Mutations in a minibinder against ZapA

The target is cell division protein ZapA from Erythrobacteraceae.

Target sequence: MSEVKLLIGGREYMVACAEGEEAHVARLGETVDAKLQQLGSNLTARDAQNLLFAALLLADELHEQRGGASVDREEEVKRLRAALQDAEVDAAAARAEIETARRELDELRAKPGAGSPAPDLFRDPGLAPALERFADLLENCAEKLESKAAAH

Starting binder sequence: SPSWAELIAELSDSDLALFRDILREIARFIKEMLKNPDNPPSKEEIEEFIANLKEKAKNFEGGEAFVKSLEEMLDQLEIILIAYAEQQQ

Predicted starting complex, target first:
């Protein structure tokens, strides 16, 4: 049993291989790295997702070489990245909603007469609707993260 | 301070799954509370819910800045939930 060091996407991987396969595995690593370079500005911050995208590009090339109909893997890669970005946006929006609701509550509590029985003064219409929007954003984010997790 | 979008982008797949599960727990708790305005959770129940989420947050393997930001949001959420529940009394 031998090991070879691969440099893929600027990251180092130690891979076990059969003796005598080191040069072959190194060339495979170079091919994978080349597909990551092909992604260019489409790269994400997540190594596993980037490697998945590179694998899809390689699978498409292999399918095309075997005379199969070309499958537009680039469009699928764009869809998956967009879903993750949408989840990140939803999470950020949810955090902003709760921060805004907290700030409004603090302002109401700081006014003269804070501590009065305030359901009507506390008629900041934002608590129930803000909590509903926050919960909806979290649910949307979780659904988008679930779709990505299911693909693994 | 970094945005959640930036912090989330750096999470591992296992940390993302934990985050997803925490989000679902929060959303379910809030939606159940909103569906039953005549029977809101007590302050103690809300405090216990948030404490349990913070305990789960200790299972994140990385993303210390994200975990701190998540815990800060949970503190804010706790105050809002308690204020809402008191409003229903």
């Amino acid at each position: 049993m031998s090991e070879v060091k691969l440099l893929i996407g600027g990251r180092e991987y130690m891979v076990a291989c059969a003796e005598g396969e080191e040069a072959h595995v190194a060339r495979l690593g170079e091919t994978v790295d080349a597909k990551l370079q092909q992604l260019g500005s489409n790269l994400t911050a997540r190594d596993a997702q980037n490697l998945l995208f590179a694998a899809l590009l390689l699978a498409d090339e292999l399918h095309e070489q075997r005379g199969g109909a070309s499958v537009d893997r680039e469009e699928e890669v764009k869809r998956l990245r967009a879903a993750l970005q949408d989840a990140e946006v939803d999470a950020a929006a949810a955090r902003a909603e709760i921060e805004t609701a907290r700030r409004e509550l603090d302002e109401l509590r700081a006014k003269p007469g804070a501590g009065s029985p305030a359901p009507d003064l506390f008629r900041d219409p934002g608590l129930a609707p803000a909590l509903e929007r926050f919960a909806d954003l979290l649910e949307n984010c979780a659904e988008k993260l679930e779709s990505k997790a299911a693909a693994h | 301070s970094p945005s959640w979008a930036e912090l989330i982008a750096e999470l591992s797949d296992s940390d993302l799954a934990l985050f997803r599960d925490i989000l679902r727990e929060i959303a379910r708790f809030i939606k159940e509370m909103l569906k039953n305005p005549d029977n809101p959770p007590s302050k103690e129940e809300i405090e216990e819910f948030i404490a349990n989420l913070k305990e789960k947050a200790k299972n994140f393997e990385g993303g210390e800045a994200f975990v701190k930001s998540l815990e800060e949001m949970l503190d804010q959420l706790e105050i809002i939930l308690i204020a809402y529940a008191e409003q229903q009394q």

Every structure and binding outcome described here is predicted by computation, and none has been measured.

1. The mutation I79H is predicted to be severely damaging. In the starting design, I79 on binder helix 4 rests against target R102, but with histidine there the binder cannot be placed on the target with confidence. A stiff, bulky ring may fit poorly beside the arginine, although there are no reliable new contacts to check this against. The starting design remains the running best.

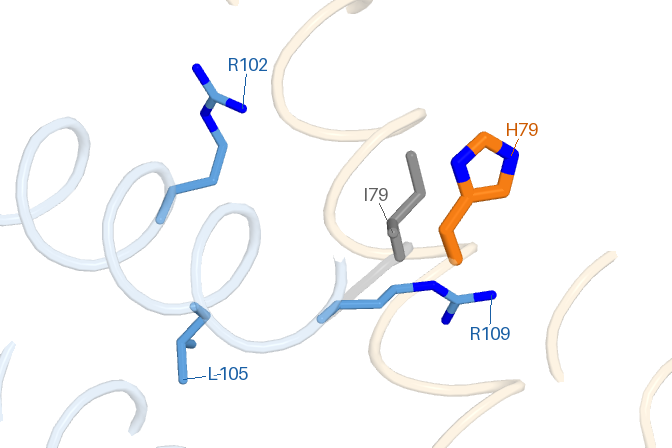
I79H is shown with target R102, L105 and R109, with the old side chain in gray, the new one in orange and the target's residues in blue. Only one of the repeated predictions is pictured each time, with dashes for its possible hydrogen bonds; some don't hold up in repeat predictions, and the text doesn't count them.

2. I8L is predicted to be tolerated, leaving the design about level with the running best. On binder helix 1, leucine lies against target E88 just as isoleucine does, which suggests that this contact is indifferent to where the side chain branches. Elsewhere, binder L77 loses touch with target I98 and binder I80 with target L105, at no evident net cost. The mutation is not kept.

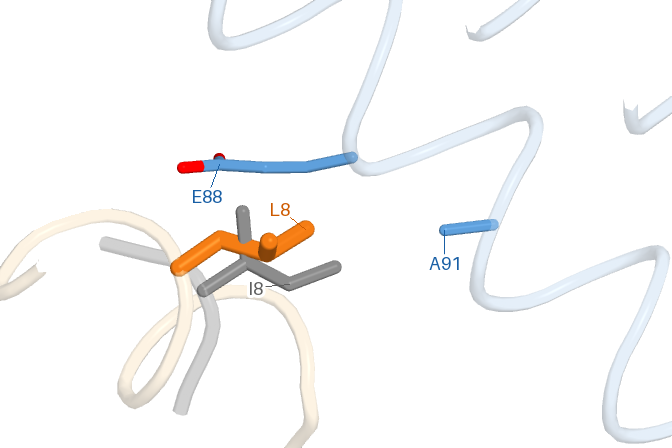
I8L is shown with target E88 and A91.

3. With L34R, the design outperforms the running best in silico. L34, on binder helix 2, sits against target A128, L131 and E132, and arginine trades that packing for a salt bridge to E132. Binder L16 and I26 also gain contact with target L84 and F134, respectively, while binder L77 parts from target I98. A positive charge probably suits the neighboring carboxylate better than a hydrocarbon does, though the shifts elsewhere may contribute. L34R is carried forward.

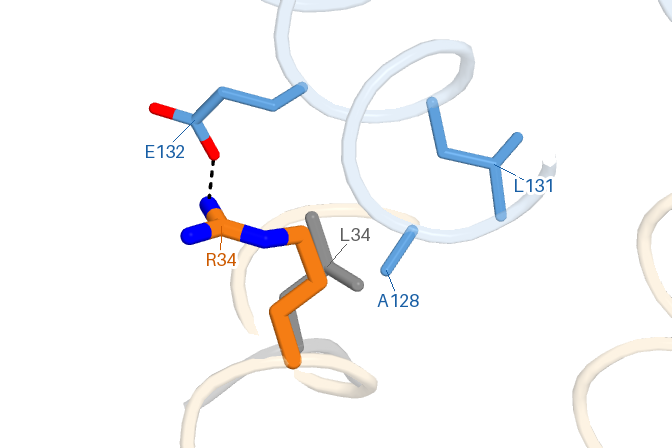
L34R appears with target A128, L131 and E132.

4. I30L is predicted to impair binding greatly. I30, on binder helix 2, nestles among target L131, F134 and A135, a wholly nonpolar patch, and the leucine variant yields no dependable model of the complex. The two residues are isomers of similar hydrophobicity, so shape is the likely issue. Moving the branch one carbon outward, harmless at binder position 8, may spoil a closer fit here. The running best keeps I30.

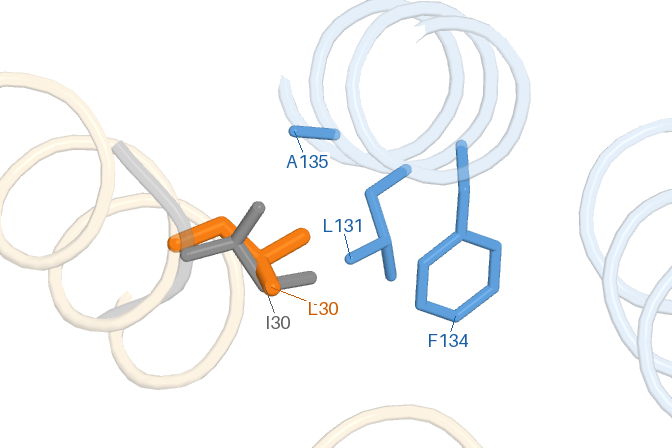
I30L is laid onto the earlier design's pose, with target L131, F134 and A135.

5. The design carrying L23A+R24A+Y84F underperforms in silico by a wide margin. In the running best, L23 on binder helix 2 touches target L138 and C141, and its neighbor R24 touches target A142 and forms a salt bridge with E146. Y84, on binder helix 4, covers target L127, A128 and L131. The mutations remove most of a hydrophobic side chain, a positive charge and a hydroxyl group, and no trustworthy bound arrangement remains. Lost packing along helix 2 is a plausible cause, but this design cannot apportion the blame. All three are dropped.

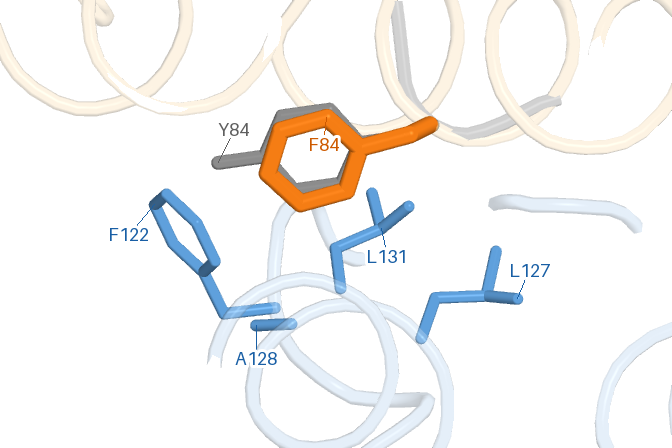
Y84F is laid onto the earlier design's pose, with target F122, L127, A128 and L131.

6. S69T is predicted to be highly damaging. S69, on binder helix 4, only grazes target R95 in the running best, yet with threonine the binder's placement becomes uncertain. So faint a contact does not explain so large a loss. Threonine keeps the hydroxyl but branches at the beta carbon, which might crowd its neighbors or strain the helix at this point. Serine stays.

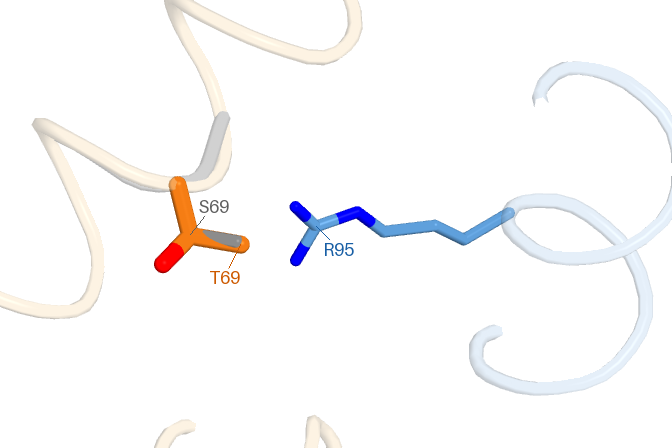
S69T is laid onto the earlier design's pose, with target R95.

7. Q76N is predicted to improve binding. Q76, on binder helix 4, merely brushes target I98, E99 and R102, whereas asparagine settles against R102 and forms a hydrogen bond with it. Being one methylene shorter, it seems to hold the same amide group where the arginine can donate to it, with less flexibility to lose on binding. Binder A5 meanwhile loses contact with target E88. Q76N joins L34R in the running best.

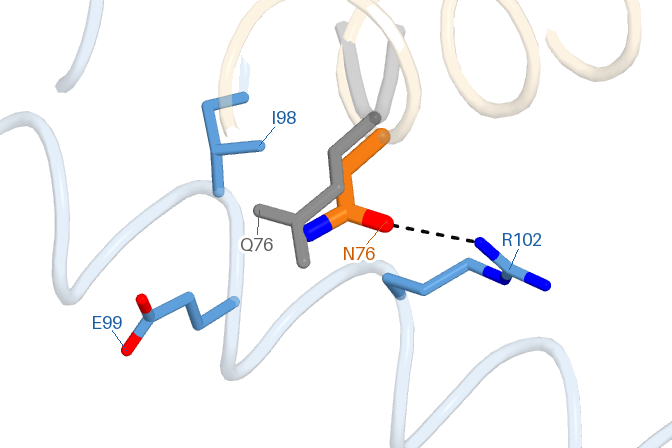
Q76N is shown with target I98, E99 and R102.

8. Together, R20K+L77M+Q87E are predicted to impair binding. On binder helix 2, K20 preserves the arginine's packing against target A142, L145 and E146 but not its salt bridge to E146. On binder helix 4, M77 keeps the leucine's contact with target F134 and loses that with I98. Binder E87 stays against target L127 and adds a hydrogen bond to its backbone. The lost ion pair and nonpolar contact may outweigh the new bond, though the individual effects cannot be separated. The running best is unchanged.

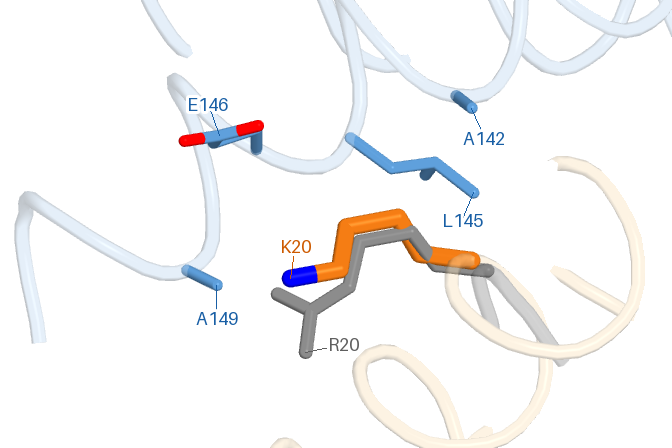
R20K appears with target A142, L145, E146 and A149.

9. The Y84Q design performs about the same as the running best in silico. The tyrosine on binder helix 4 spans target L127, A128 and L131. Glutamine gives up L127, holds on to the others and forms a hydrogen bond with the backbone of A128. The aromatic ring thus appears dispensable, perhaps because the polar bond makes up for the lost packing. Y84 is retained.

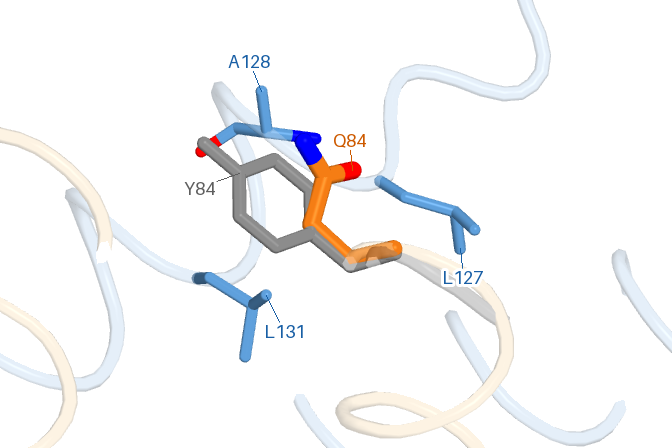
Y84Q is shown with target L127, A128 and L131.

10. The combination W4F+A5L+I8L is predicted to be tolerated, without a clear gain. All three lie on binder helix 1. F4 meets target A91 and R95 as tryptophan does, and binder L8 keeps the contact with target E88. Binder L5 reaches target E88 and A92, where alanine hardly reaches E88. Farther off, binder E72 forms a salt bridge with target R95, binder N76 and I80 pick up target I98, and binder I26 loses target F134. Added contacts evidently need not make a better design, and none of these mutations is adopted here.

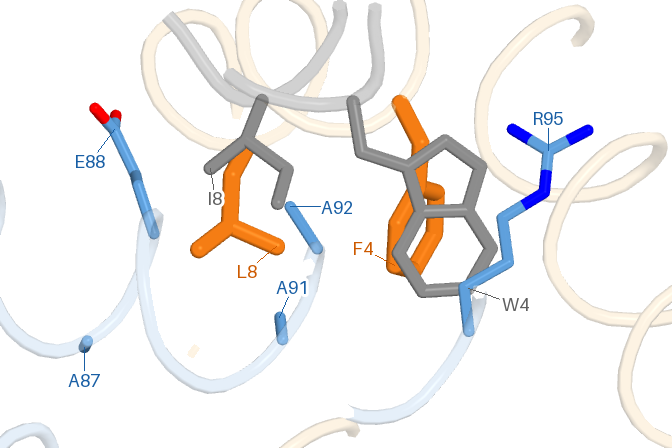
W4F and I8L are shown with target A87, E88, A91, A92 and R95.

11. The combination W4F+I26M+S69E is predicted to be advantageous. Binder F4 again preserves the contacts with target A91 and R95. On binder helix 2, M26 touches target L138, where isoleucine touches both L138 and F134. On binder helix 4, the hydrogen bond that S69 makes to target R95 in the running best becomes a salt bridge from E69. Binder A5, L23 and A27 also gain contact with target E88, A142 and L138, respectively. The charge pair is an appealing explanation, and glutamate lacks the beta branch suspected in design 6, but no design isolates it. All three mutations enter the running best.

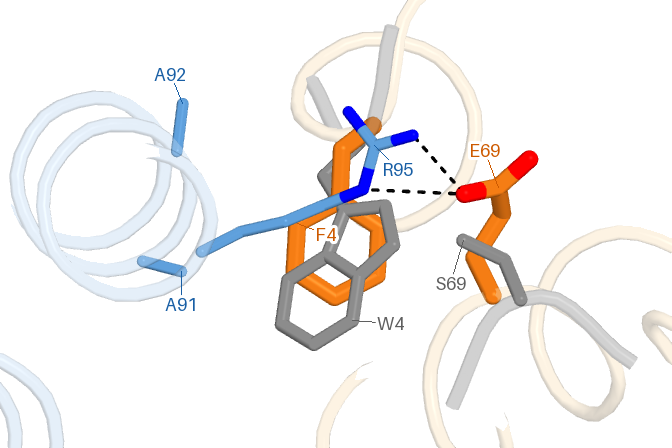
W4F and S69E are shown with target A91, A92 and R95.

12. I79S is predicted to leave binding much as it is. Serine, on binder helix 4, maintains the isoleucine's contact with target R102 and adds a hydrogen bond to it. A large hydrophobic residue therefore seems unnecessary here, and the result of design 1 more likely reflects the histidine ring than polarity as such. The running best keeps I79.

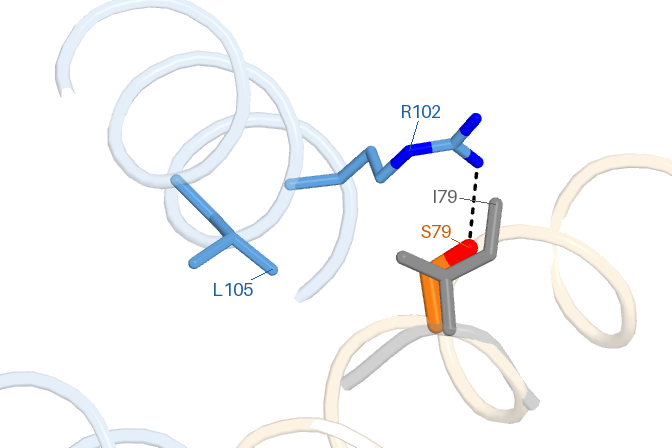
I79S appears with target R102 and L105.

13. With L81I, the design roughly matches the running best in silico. L81, on binder helix 4, leans on target L131, while isoleucine scarcely reaches it. This contact appears to be a minor one, possibly because binder I30, I80 and Y84 also cover that target leucine. The mutation is set aside.

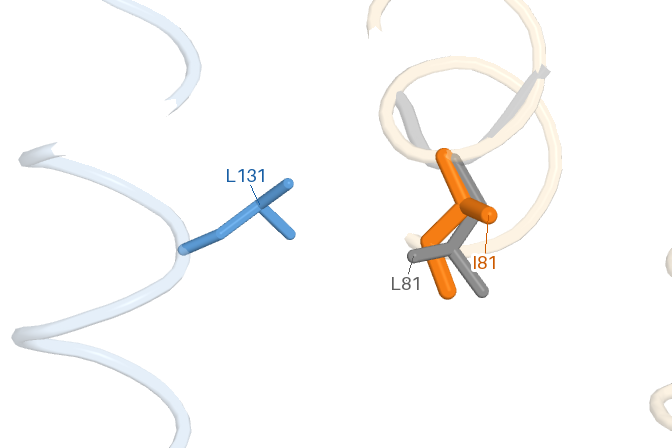
L81I is shown with target L131.

14. M73Q is predicted to impair binding severely. M73, on binder helix 4, lies against target R95 and F134, and the glutamine variant has no convincingly modelled bound position. Glutamine is close to methionine in length, but its amide needs hydrogen-bond partners. Shielding that group from water beside a phenyl ring is probably costly, whereas a thioether is well suited to such a place. M73 stays.

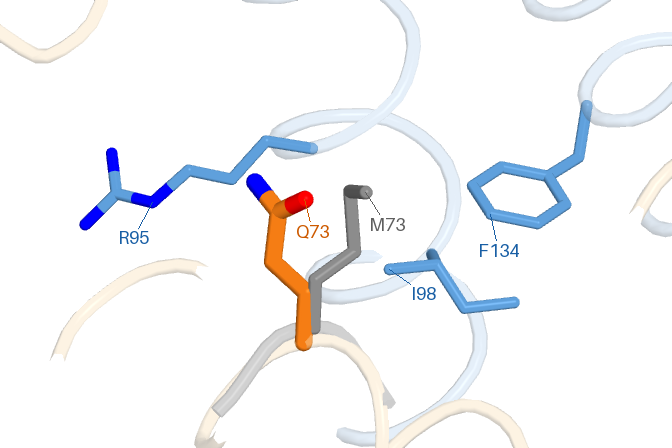
M73Q is laid onto the earlier design's pose, with target R95, I98 and F134.

15. R24N is predicted to be tolerated. On binder helix 2, R24 touches target A142 and pairs with E146, while asparagine loses the salt bridge and only skims A142. The bridge may be expendable because binder R20 also pairs with target E146. Read with design 9, this points to L23A as the likeliest source of the damage in design 5, although the substitutions differ and L23A is never tried alone. R24 is retained.

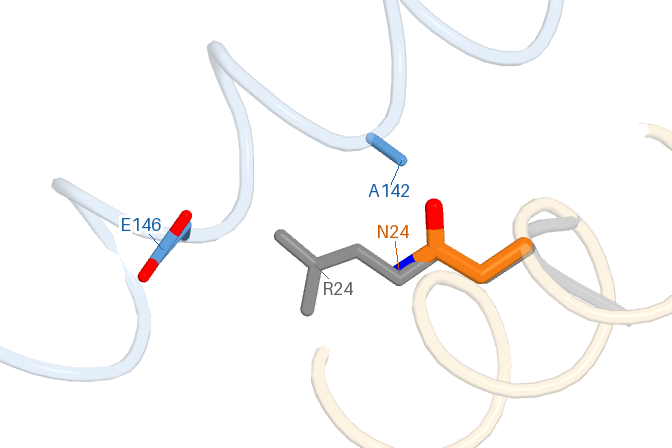
R24N appears with target A142 and E146.

16. The N76I design underperforms the running best in silico. Isoleucine, on binder helix 4, touches target I98 and R102 as asparagine does, but its side chain cannot form the hydrogen bond to R102. Binder L77 and Q87 also lose contact with target I98 and L127, respectively. Glutamine and isoleucine both lack that bond in the models and both fare worse than asparagine, which suggests that a well-placed acceptor is what counts here. N76 stays.

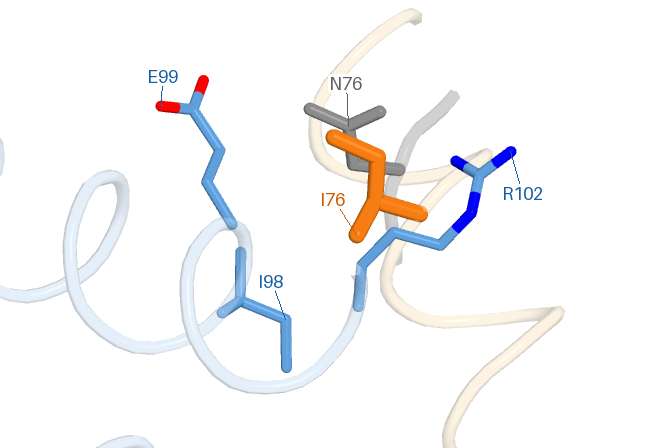
N76I is shown with target I98, E99 and R102.

The best design overall is design 11, which differs from the start by W4F+I26M+L34R+S69E+Q76N. It far outperforms the starting design in silico, and its interface is predicted with confidence.

Final binder sequence: SPSFAELIAELSDSDLALFRDILREMARFIKEMRKNPDNPPSKEEIEEFIANLKEKAKNFEGGEAFVKELEEMLDNLEIILIAYAEQQQ

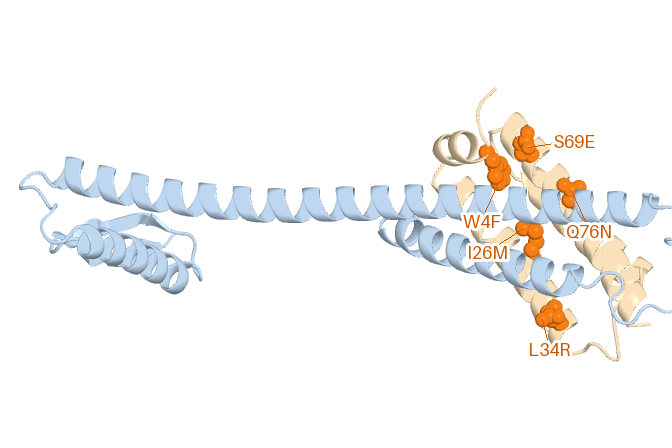
The whole final complex is shown with the target in pale blue, the binder in pale orange and the side chains that differ from the start as orange spheres.

Against this target, the predictions favor a closely fitted nonpolar core. Binder L23, M26, I30, M73, L77 and I80, on helices 2 and 4, cover target I98, L131, F134 and L138. The evidence is clearest for isoleucine at 30 and methionine at 73, and only indirect for leucine at 23.

Around that core, they favor partners for the target's charged residues. Arginine at binder position 34 pairs with target E132, and asparagine at 76 accepts a hydrogen bond from target R102, each predicted to help as a single mutation. Binder E69 opposite target R95 and binder R20 opposite target E146 fit the same pattern, though their support comes only from combined mutations. Binder positions 4, 5, 8, 24, 81 and 84 accept at least some substitution, and 79 takes either isoleucine or serine.

The predictions argue against leucine at binder position 30, glutamine at 73, threonine at 69, histidine at 79 and loss of the hydrogen bond at 76. Several of these changes look conservative on paper, so chemical similarity alone is a poor guide to what this surface is predicted to accept.